Scientist: The target is a HEPN domain-containing protein from Actinomycetes. Its site is mostly helical, mixing hydrophobic and charged side chains, and the binder is a nanobody.

The target sequence: MCADRIALAEDFLTTADRLMRSRPPEFRSAISRYYYSMYHAFRAVAYFNEGGDDKESHSALPGAVPRDFPDSAIWQNELKDARSRRNAADYDPYPILPAAWRDVAKDLQSKTPTLLALAGSYLKKRGCKHL

The starting nanobody: QVQLQESGGGLVQAGGSLRLSCAASGITFSGNILAWYRQTPGKQRERIAIIFGGGRAYYVDSVKGRFTISRDDAKNTMYLQMNSLIPEDTAVYYCNLYVYARLTVEEFWGRGTQVTVSS

In silico complex, binder last:
């Protein structure tokens, strides 16, 4: 159900925001949670239009965003970038500067609520119930 | 009340430059998405540049490399630097602000500023 996927995306956003407020802030973990929030918001949009439920590949999802989604090409690029940043945050064993992770986390923090708003508005227009 | 006010438009020779400004009152930009649109008579309004809260910007191909969008959230002001102007850039330019709440989006618009590029 589209509403359940948006609720999952909102849960990831809430977790990411809590990680940003922890003492000390958990920037690398927050980056991962912001990405998964964006990921699940995009899955809600992609599955609603195509009737399928299994776009399981992180690399395939940007291409599945509908052409009529607002700024589809821009958000495809933003999702690819967020995935790259999440991969770096999860797997780079040599984090050099804490400020670099803070800057990435803050950038995703500014984008993630925006994407959820656009996805919610899109899904409401297309008849998604319980939003 | 939310108000957006554009300034900096006018008449300029082809090859010239202009800098547009958009100041907001009644709301802060607060990391929201901002955009510049333009409209020529008889055509639909076209978004030419968009800027995210973190500063990443996107442009339509017709202005890429010539126009630069920027923001100063501390001054609650957005800018459009327009270089290498051509007559096809003649239009009314509009400031646009997207405001996000839970699962909804609202847009606010300025009144527009005329840019005229003479050949």
């Amino acid at each position: 159900m589209c509403a359940d996927r948006i609720a999952l995306a909102e849960d990831f956003l809430t977790t990411a925001d809590r990680l940003m407020r922890s003492r000390p802030p958990e920037f690398r973990s927050a980056i991962s949670r912001y990405y998964y929030s964006m990921y699940h918001a995009f899955r809600a949009v992609a599955y609603f239009n195509e009737g399928g439920d299994d776009k399981e590949s992180h690399s395939a999802l940007p291409g599945a965003v509908p052409r009529d989604f607002p700024d589809s090409a821009i958000w495809q690029n933003e999702l690819k970038d967020a995935r790259s940043r999440r991969n770096a945050a999860d797997y780079d064993p040599y984090p050099i500067l804490p400020a670099a992770w803070r800057d990435v986390a803050k950038d995703l923090q500014s984008k993630t609520p925006t994407l959820l708003a656009l996805a919610g508005s899109y899904l409401k227009k297309r008849g998604c119930k319980h939003l | 009340q939310v108000q957006l006010q554009e300034s900096g438009g006018g008449l300029v020779q082809a090859g010239g430059s202009l800098r547009l400004s958009c100041a907001a009152s009644g709301i802060t930009f607060s990391g929201n998405i901002l955009a510049w649109y333009r409209q020529t008579p008889g055509k639909q309004r076209e978004r030419i540049a968009i800027i995210f809260g973190g500063g990443r910007a996107y442009y339509v191909d017709s202005v890429k490399g010539r126009f630069t969008i920027s923001r100063d959230d501390a001054k609650n002001t957005m800018y459009l630097q327009m270089n290498s102007l051509i007559p096809e850039d003649t239009a009314v330019y509009y400031c646009n602000l997207y405001v996000y709440a839970r699962l909804t989006v609202e847009e606010f618009w300025g009144r527009g500023t005329q840019v005229t590029v003479s050949s």

Colleague: The structures and binding effects are all computed, with nothing measured in a lab. Numbering is sequential along each chain, not by an antibody scheme. Each step alters the reference, the best nanobody so far.

Scientist: Binder Phe52, in CDR2, rests against target Ile74, Trp75 and Lys111. What does Phe52Trp do?

Colleague: Predicted affinity falls sharply, and no reliable binding pose emerges. The double ring is probably too bulky for that space.

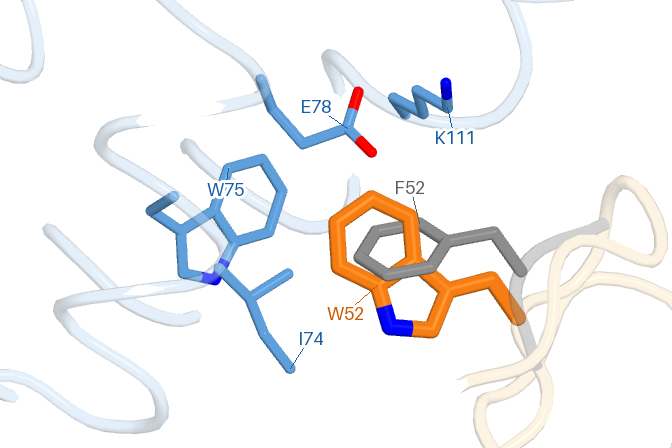
Phe52Trp, with the old side chain gray, the new one orange, and target Ile74, Trp75, Glu78 and Lys111 blue. Throughout, dashed lines are the polar contacts of just the one model drawn; the description keeps to bonds found in a majority of the models.

Scientist: What about Tyr98Arg with Ala101Gly, in CDR3? Tyr98 has no stable partner, and Ala101 grazes target Ala117.

Colleague: Computed binding goes up, so both enter the reference. Arg98 forms a salt bridge with target Asp71, Gly101 still grazes Ala117, and binder Leu103 gains a backbone hydrogen bond to target Lys124. The charge pair is a plausible cause, though glycine's flexibility may contribute.

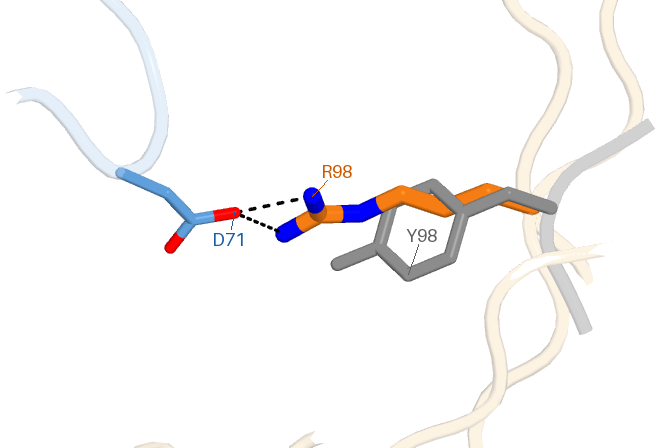
Tyr98Arg beside target Asp71.

Scientist: Ile33, in CDR1, touches target Thr114, and binder Arg102 pairs with target Glu10. How do Ile33Leu and Arg102Lys fare?

Colleague: They are predicted to weaken binding. Leu33 has no lasting contact, and Lys102 hardly reaches Glu10. Binder Leu103 now touches Glu10 but loses a backbone hydrogen bond with target Ser121. Lysine may be too short for the salt bridge, but either substitution could be responsible.

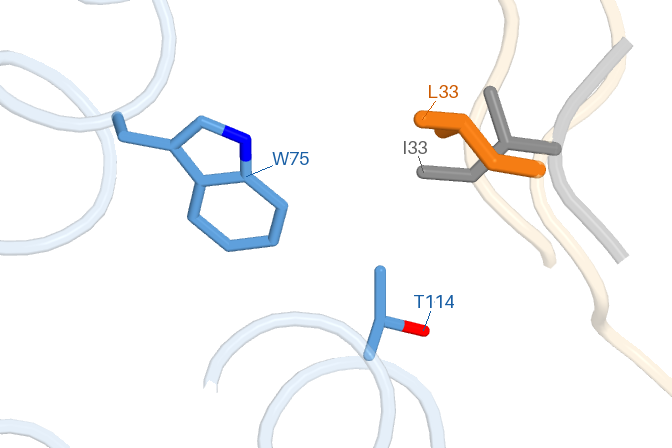
Ile33Leu near target Trp75 and Thr114.

Scientist: Suppose Ile33Leu comes with Tyr58His instead? Tyr58 lies against target Ile74 and hydrogen-bonds to Asn77 and Glu78.

Colleague: The modelled interface deteriorates. His58 keeps Ile74 and Glu78 but loses Asn77, while Leu33 only brushes Thr114. Binder Arg56 gains contact with target Lys111, which apparently cannot offset the shorter ring and looser packing.

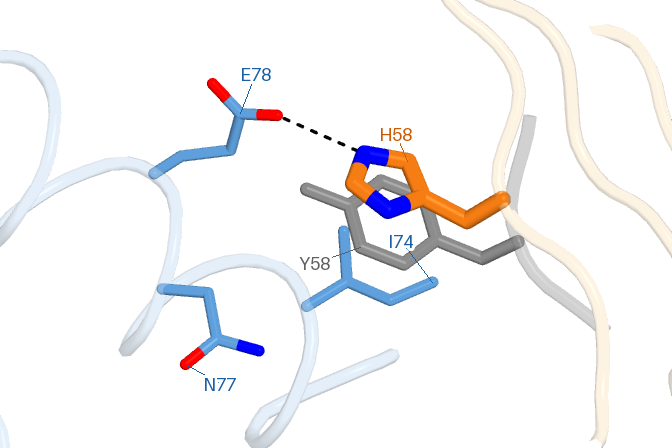
Tyr58His with target Ile74, Asn77 and Glu78.

Scientist: And Ile33Pro alone, at that contact with target Thr114?

Colleague: Computed binding goes down steeply. Pro33 scarcely meets Thr114, and binder Leu103 loses its packing on target Gly120 and its backbone bonds to Ser121 and Lys124. Proline may distort the backbone enough to shift CDR3.

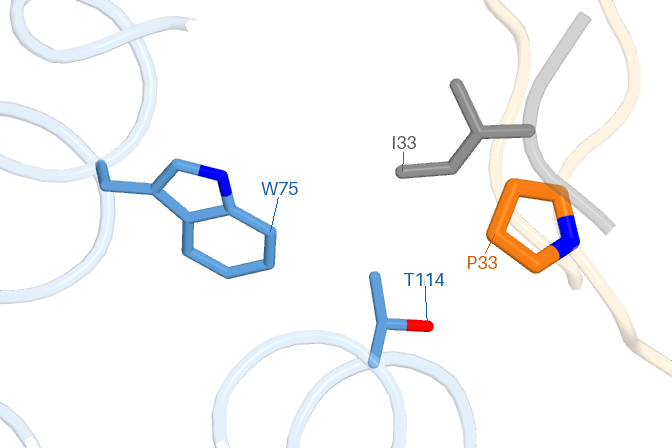
Ile33Pro near target Trp75 and Thr114.

Scientist: The next step combines Phe52Leu and Arg56Lys. Phe52 currently contacts target Ile74, Trp75, Glu78 and Lys111. Arg56 bridges to target Glu78 and Asp81, near the positive Arg85 and Lys111.

Colleague: Predicted affinity holds about level, so the reference stays. Lys56 keeps both bridges without the close like charges. Leu52 retains only Glu78, while binder Ile50 picks up target Ile74. Reduced repulsion may balance reduced packing.

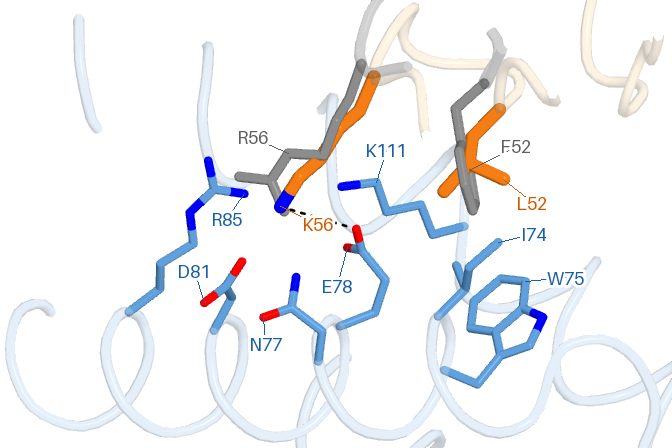
Arg56Lys and Phe52Leu among target Ile74, Trp75, Glu78, Asp81, Arg85 and Lys111.

Scientist: Binder Tyr100 covers target Thr114, Ala117 and Leu118, and binder Val105 shares the latter two. What follows from Tyr100Thr with Val105Ala?

Colleague: The pair is expected to reduce affinity. Thr100 holds only Thr114, Ala105 just skims Ala117, and binder Leu103 loses both backbone bonds. The smaller side chains probably leave this hydrophobic patch poorly covered.

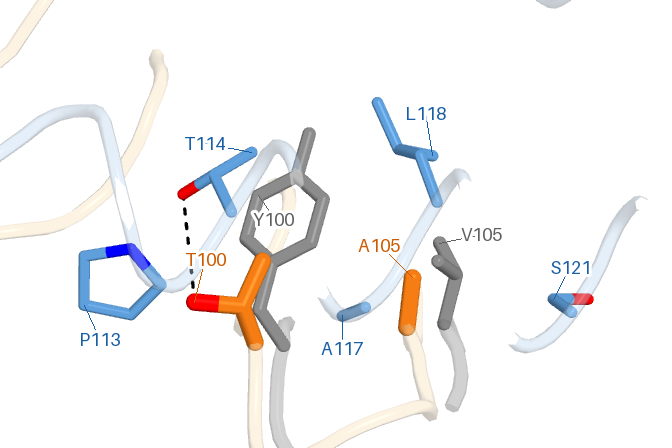
Tyr100Thr and Val105Ala facing target Thr114, Ala117 and Leu118.

Scientist: What about Val105Leu alone, where valine meets target Ala117 and Leu118?

Colleague: There is a large fall in predicted affinity, and the nanobody cannot be placed with confidence. Leucine's extra length may crowd the helix.

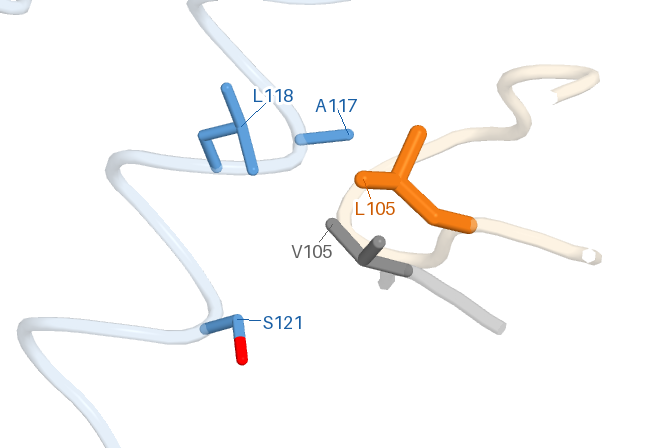
Val105Leu by target Ala117, Leu118 and Ser121.

Scientist: Now take Phe52Leu with Leu103Tyr. Besides making its backbone bonds, Leu103 sits against target Ile6 and Gly120.

Colleague: Computed binding hardly moves, and neither is kept. Tyr103 retains that packing, adds target Leu131 and hydrogen-bonds to Glu10, but gives up both backbone bonds. Leu52 again touches only target Glu78. Binder Gly54 gains a backbone bond to target Ser110, while binder Val105 loses target Ala117. Gains and losses seem to cancel.

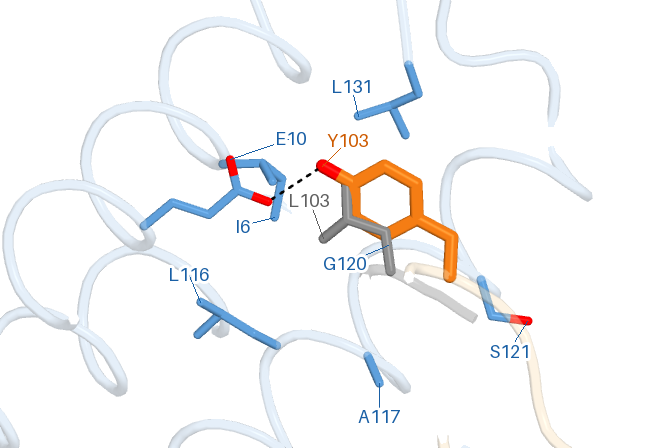
Leu103Tyr with target Ile6, Glu10, Gly120 and Leu131.

Scientist: How does Phe52His do, replacing the ring beside target Ile74 and Trp75?

Colleague: It is predicted to weaken binding greatly, leaving no dependable pose. A polar ring probably suits those hydrophobic neighbours poorly.

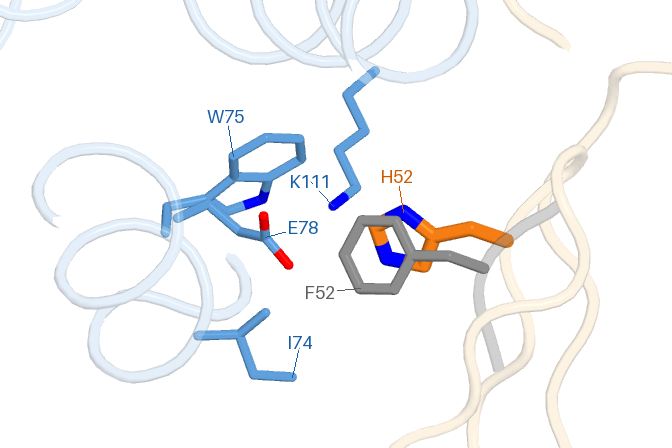
Phe52His amid target Ile74, Trp75, Glu78 and Lys111.

Scientist: And Tyr100Ile, where tyrosine spans target Thr114, Ala117 and Leu118?

Colleague: Predicted affinity rises, making this the reference. Ile100 keeps Thr114 and Ala117, while binder Phe52, Leu103 and Val105 gain target Thr114, Glu10 and Ser121, respectively. A compact hydrophobic residue may let the loops settle closer. The contacts alone don't explain it, since binder Phe52, Arg56 and Tyr58 also lose their links to target Lys111, Asp81 and Asn77.

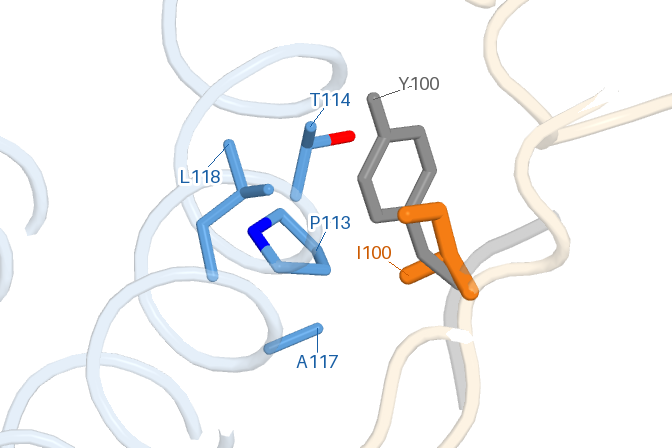
Tyr100Ile against target Pro113, Thr114, Ala117 and Leu118.

Scientist: What of Phe52Leu with Tyr58Phe? Phe52 now contacts target Ile74, Trp75 and Thr114, while Tyr58 touches Ile74 and hydrogen-bonds to Glu78.

Colleague: Modelled binding is much the same, and the reference stands. Leu52 keeps Trp75, and Phe58 keeps Ile74 without the hydrogen bond. That suggests the hydroxyl is dispensable in this combination.

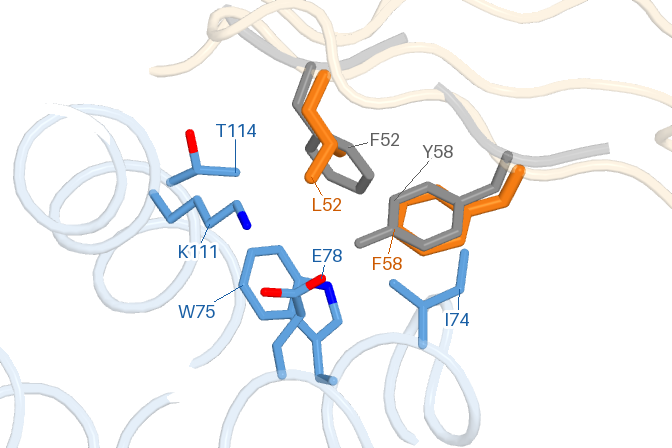
Phe52Leu and Tyr58Phe near target Ile74, Trp75 and Glu78.

Scientist: Then Phe52Arg with Arg56Met, replacing that same ring and the salt bridge to target Glu78?

Colleague: The modelled interface deteriorates severely, with no trustworthy pose. Putting a positive charge near target Lys111 and removing a salt bridge could both hurt.

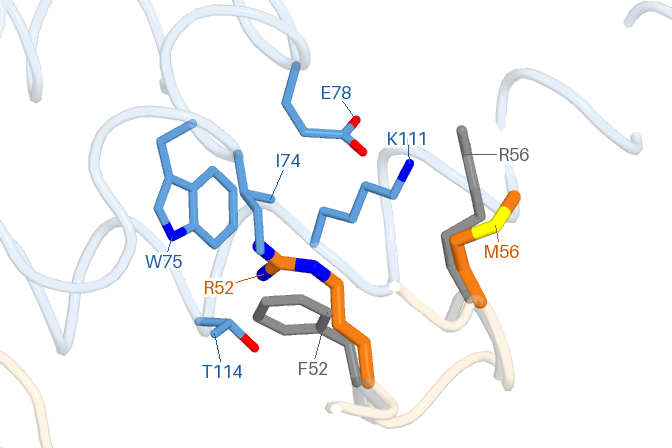
Phe52Arg and Arg56Met laid onto the earlier design's pose, with target Ile74, Trp75, Glu78 and Lys111.

Scientist: How about Phe52Ser with Val105Ile? Val105 now lies against target Ala117, Leu118 and Ser121.

Colleague: Computed binding goes far down, and the placement is again uncertain. Serine probably cannot replace the ring's hydrophobic bulk, but isoleucine's share is unknown.

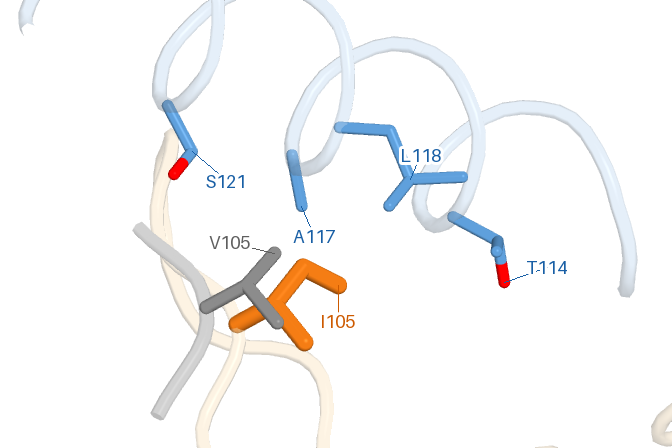
Val105Ile beside target Thr114, Ala117, Leu118 and Ser121.

Scientist: Binder Ile50 lightly touches target Asp71 and Ile74, and binder Gly54 grazes target Ser110. What do Ile50Glu and Gly54Ala bring?

Colleague: Little change in predicted affinity, so neither carries forward. Glu50 sits near the like-charged Asp71, while Ala54's backbone bonds to Ser110. Binder Arg56 regains target Asp81, and binder Phe52 trades target Thr114 for Lys111. The added polar contacts may offset the repulsion.

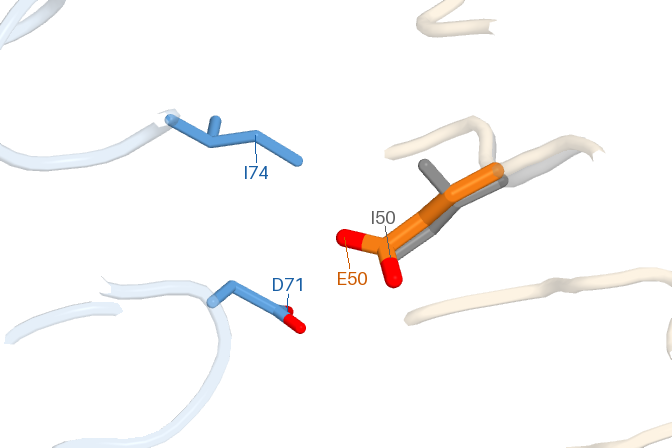
Ile50Glu next to target Asp71 and Ile74.

Scientist: And Ile33Leu with Phe52Leu? Ile33 currently meets target Thr114 and Leu118, and Phe52 meets Ile74, Trp75 and Thr114.

Colleague: Together they are expected to enhance affinity, and both join the reference. Leu33 holds Thr114, and Leu52 fits against target Trp75, Glu78 and Lys111. Binder Ile50 gains packing on target Ile74, Gly54 a backbone bond to target Ser110, and Arg56 a bridge to target Asp81. The leucines may let CDR2 seat better. Neither is tested alone, and their earlier pairings bring no gain, so context seems to matter.

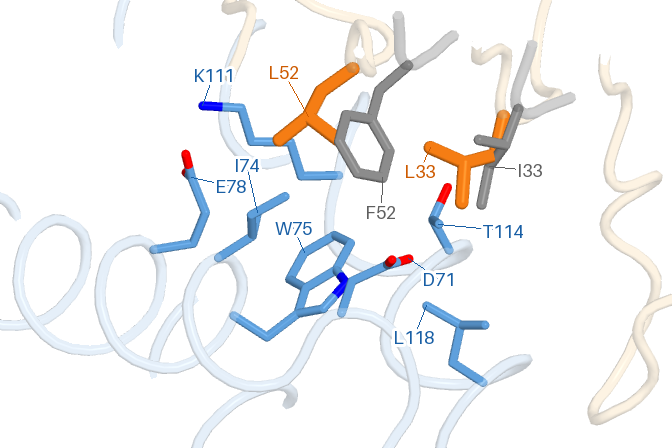
Phe52Leu and Ile33Leu with target Trp75, Glu78, Lys111 and Thr114.

Scientist: What happens with Gly54Ser and Val105Leu? Gly54 has that bond to target Ser110, and Val105 still covers target Ala117, Leu118 and Ser121.

Colleague: Predicted affinity falls. Ser54 loses the bond and Leu105 loses Ser121. Binder Ile50 slips off target Ile74, though binder Arg56 adds packing on target Glu78. Leucine at 105 permits a pose here, but either larger residue might disturb the fit.

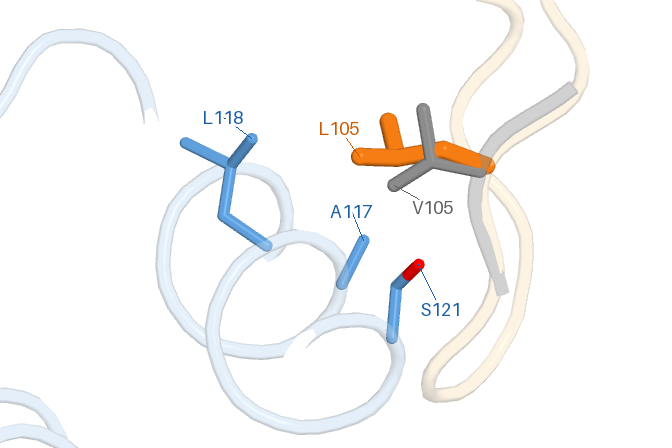
Val105Leu facing target Ala117, Leu118 and Ser121.

Scientist: And Arg98Tyr with Gly101Ala, restoring the starting residues? Arg98 bridges to target Asp71, and Gly101 brushes target Ala117.

Colleague: Computed binding goes down. Tyr98 finds no stable partner, and Ala101 remains marginal. Binder Ile50, Tyr58 and Val105 lose packing on target Ile74, Glu78 and Ser121, respectively. This again points to the salt bridge, although these two positions only ever change together.

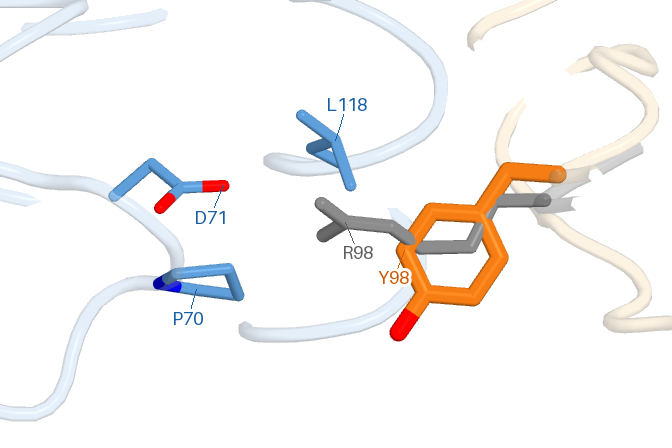
Arg98Tyr near target Pro70, Asp71 and Leu118.

Scientist: Which design comes out best overall?

Colleague: The one carrying Ile33Leu, Phe52Leu, Tyr98Arg, Tyr100Ile and Ala101Gly. Its predicted binding is far stronger than the starting nanobody's, and its interface is modelled with confidence.

Its sequence: QVQLQESGGGLVQAGGSLRLSCAASGITFSGNLLAWYRQTPGKQRERIAIILGGGRAYYVDSVKGRFTISRDDAKNTMYLQMNSLIPEDTAVYYCNLRVIGRLTVEEFWGRGTQVTVSS

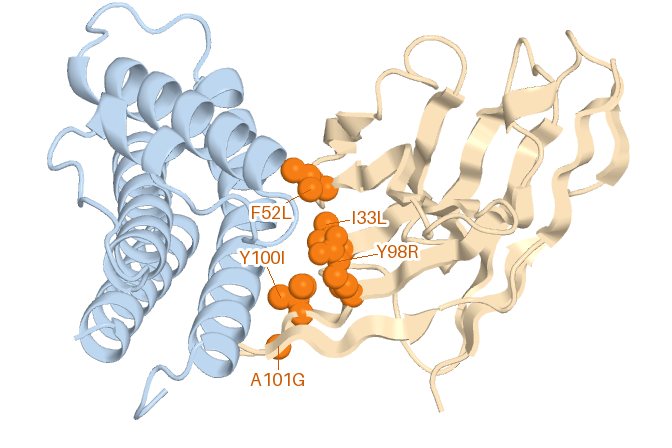
The whole final complex, with the target pale blue, the binder pale orange, and side chains that differ from the start as orange spheres.

Scientist: So what does this target want from a binder?

Colleague: The predictions favor positive side chains facing its acidic ones: binder Arg47 and Arg98 at target Asp71, Arg56 at target Glu78 and Asp81, and Arg102 at target Glu10. Lysine keeps the salt bridges at 56 but not the one at 102.

They also favor medium-sized hydrophobic residues along the helices. Binder Leu33, Ile100 and Val105 cover target Thr114, Ala117 and Leu118. Binder Ile50, Leu52 and the ring at 58 cover target Ile74, Trp75 and Glu78. Binder Leu103 reaches target Ile6 and Gly120, and the backbones at 54 and 103 hydrogen-bond to target Ser110 and Lys124.

They disfavor tryptophan or polar residues at 52, proline at 33, leucine at 105, and shrinking 100 and 105 together. Even conservative substitutions are best judged in combination, since Ile33Leu appears in both predicted losses and a predicted gain.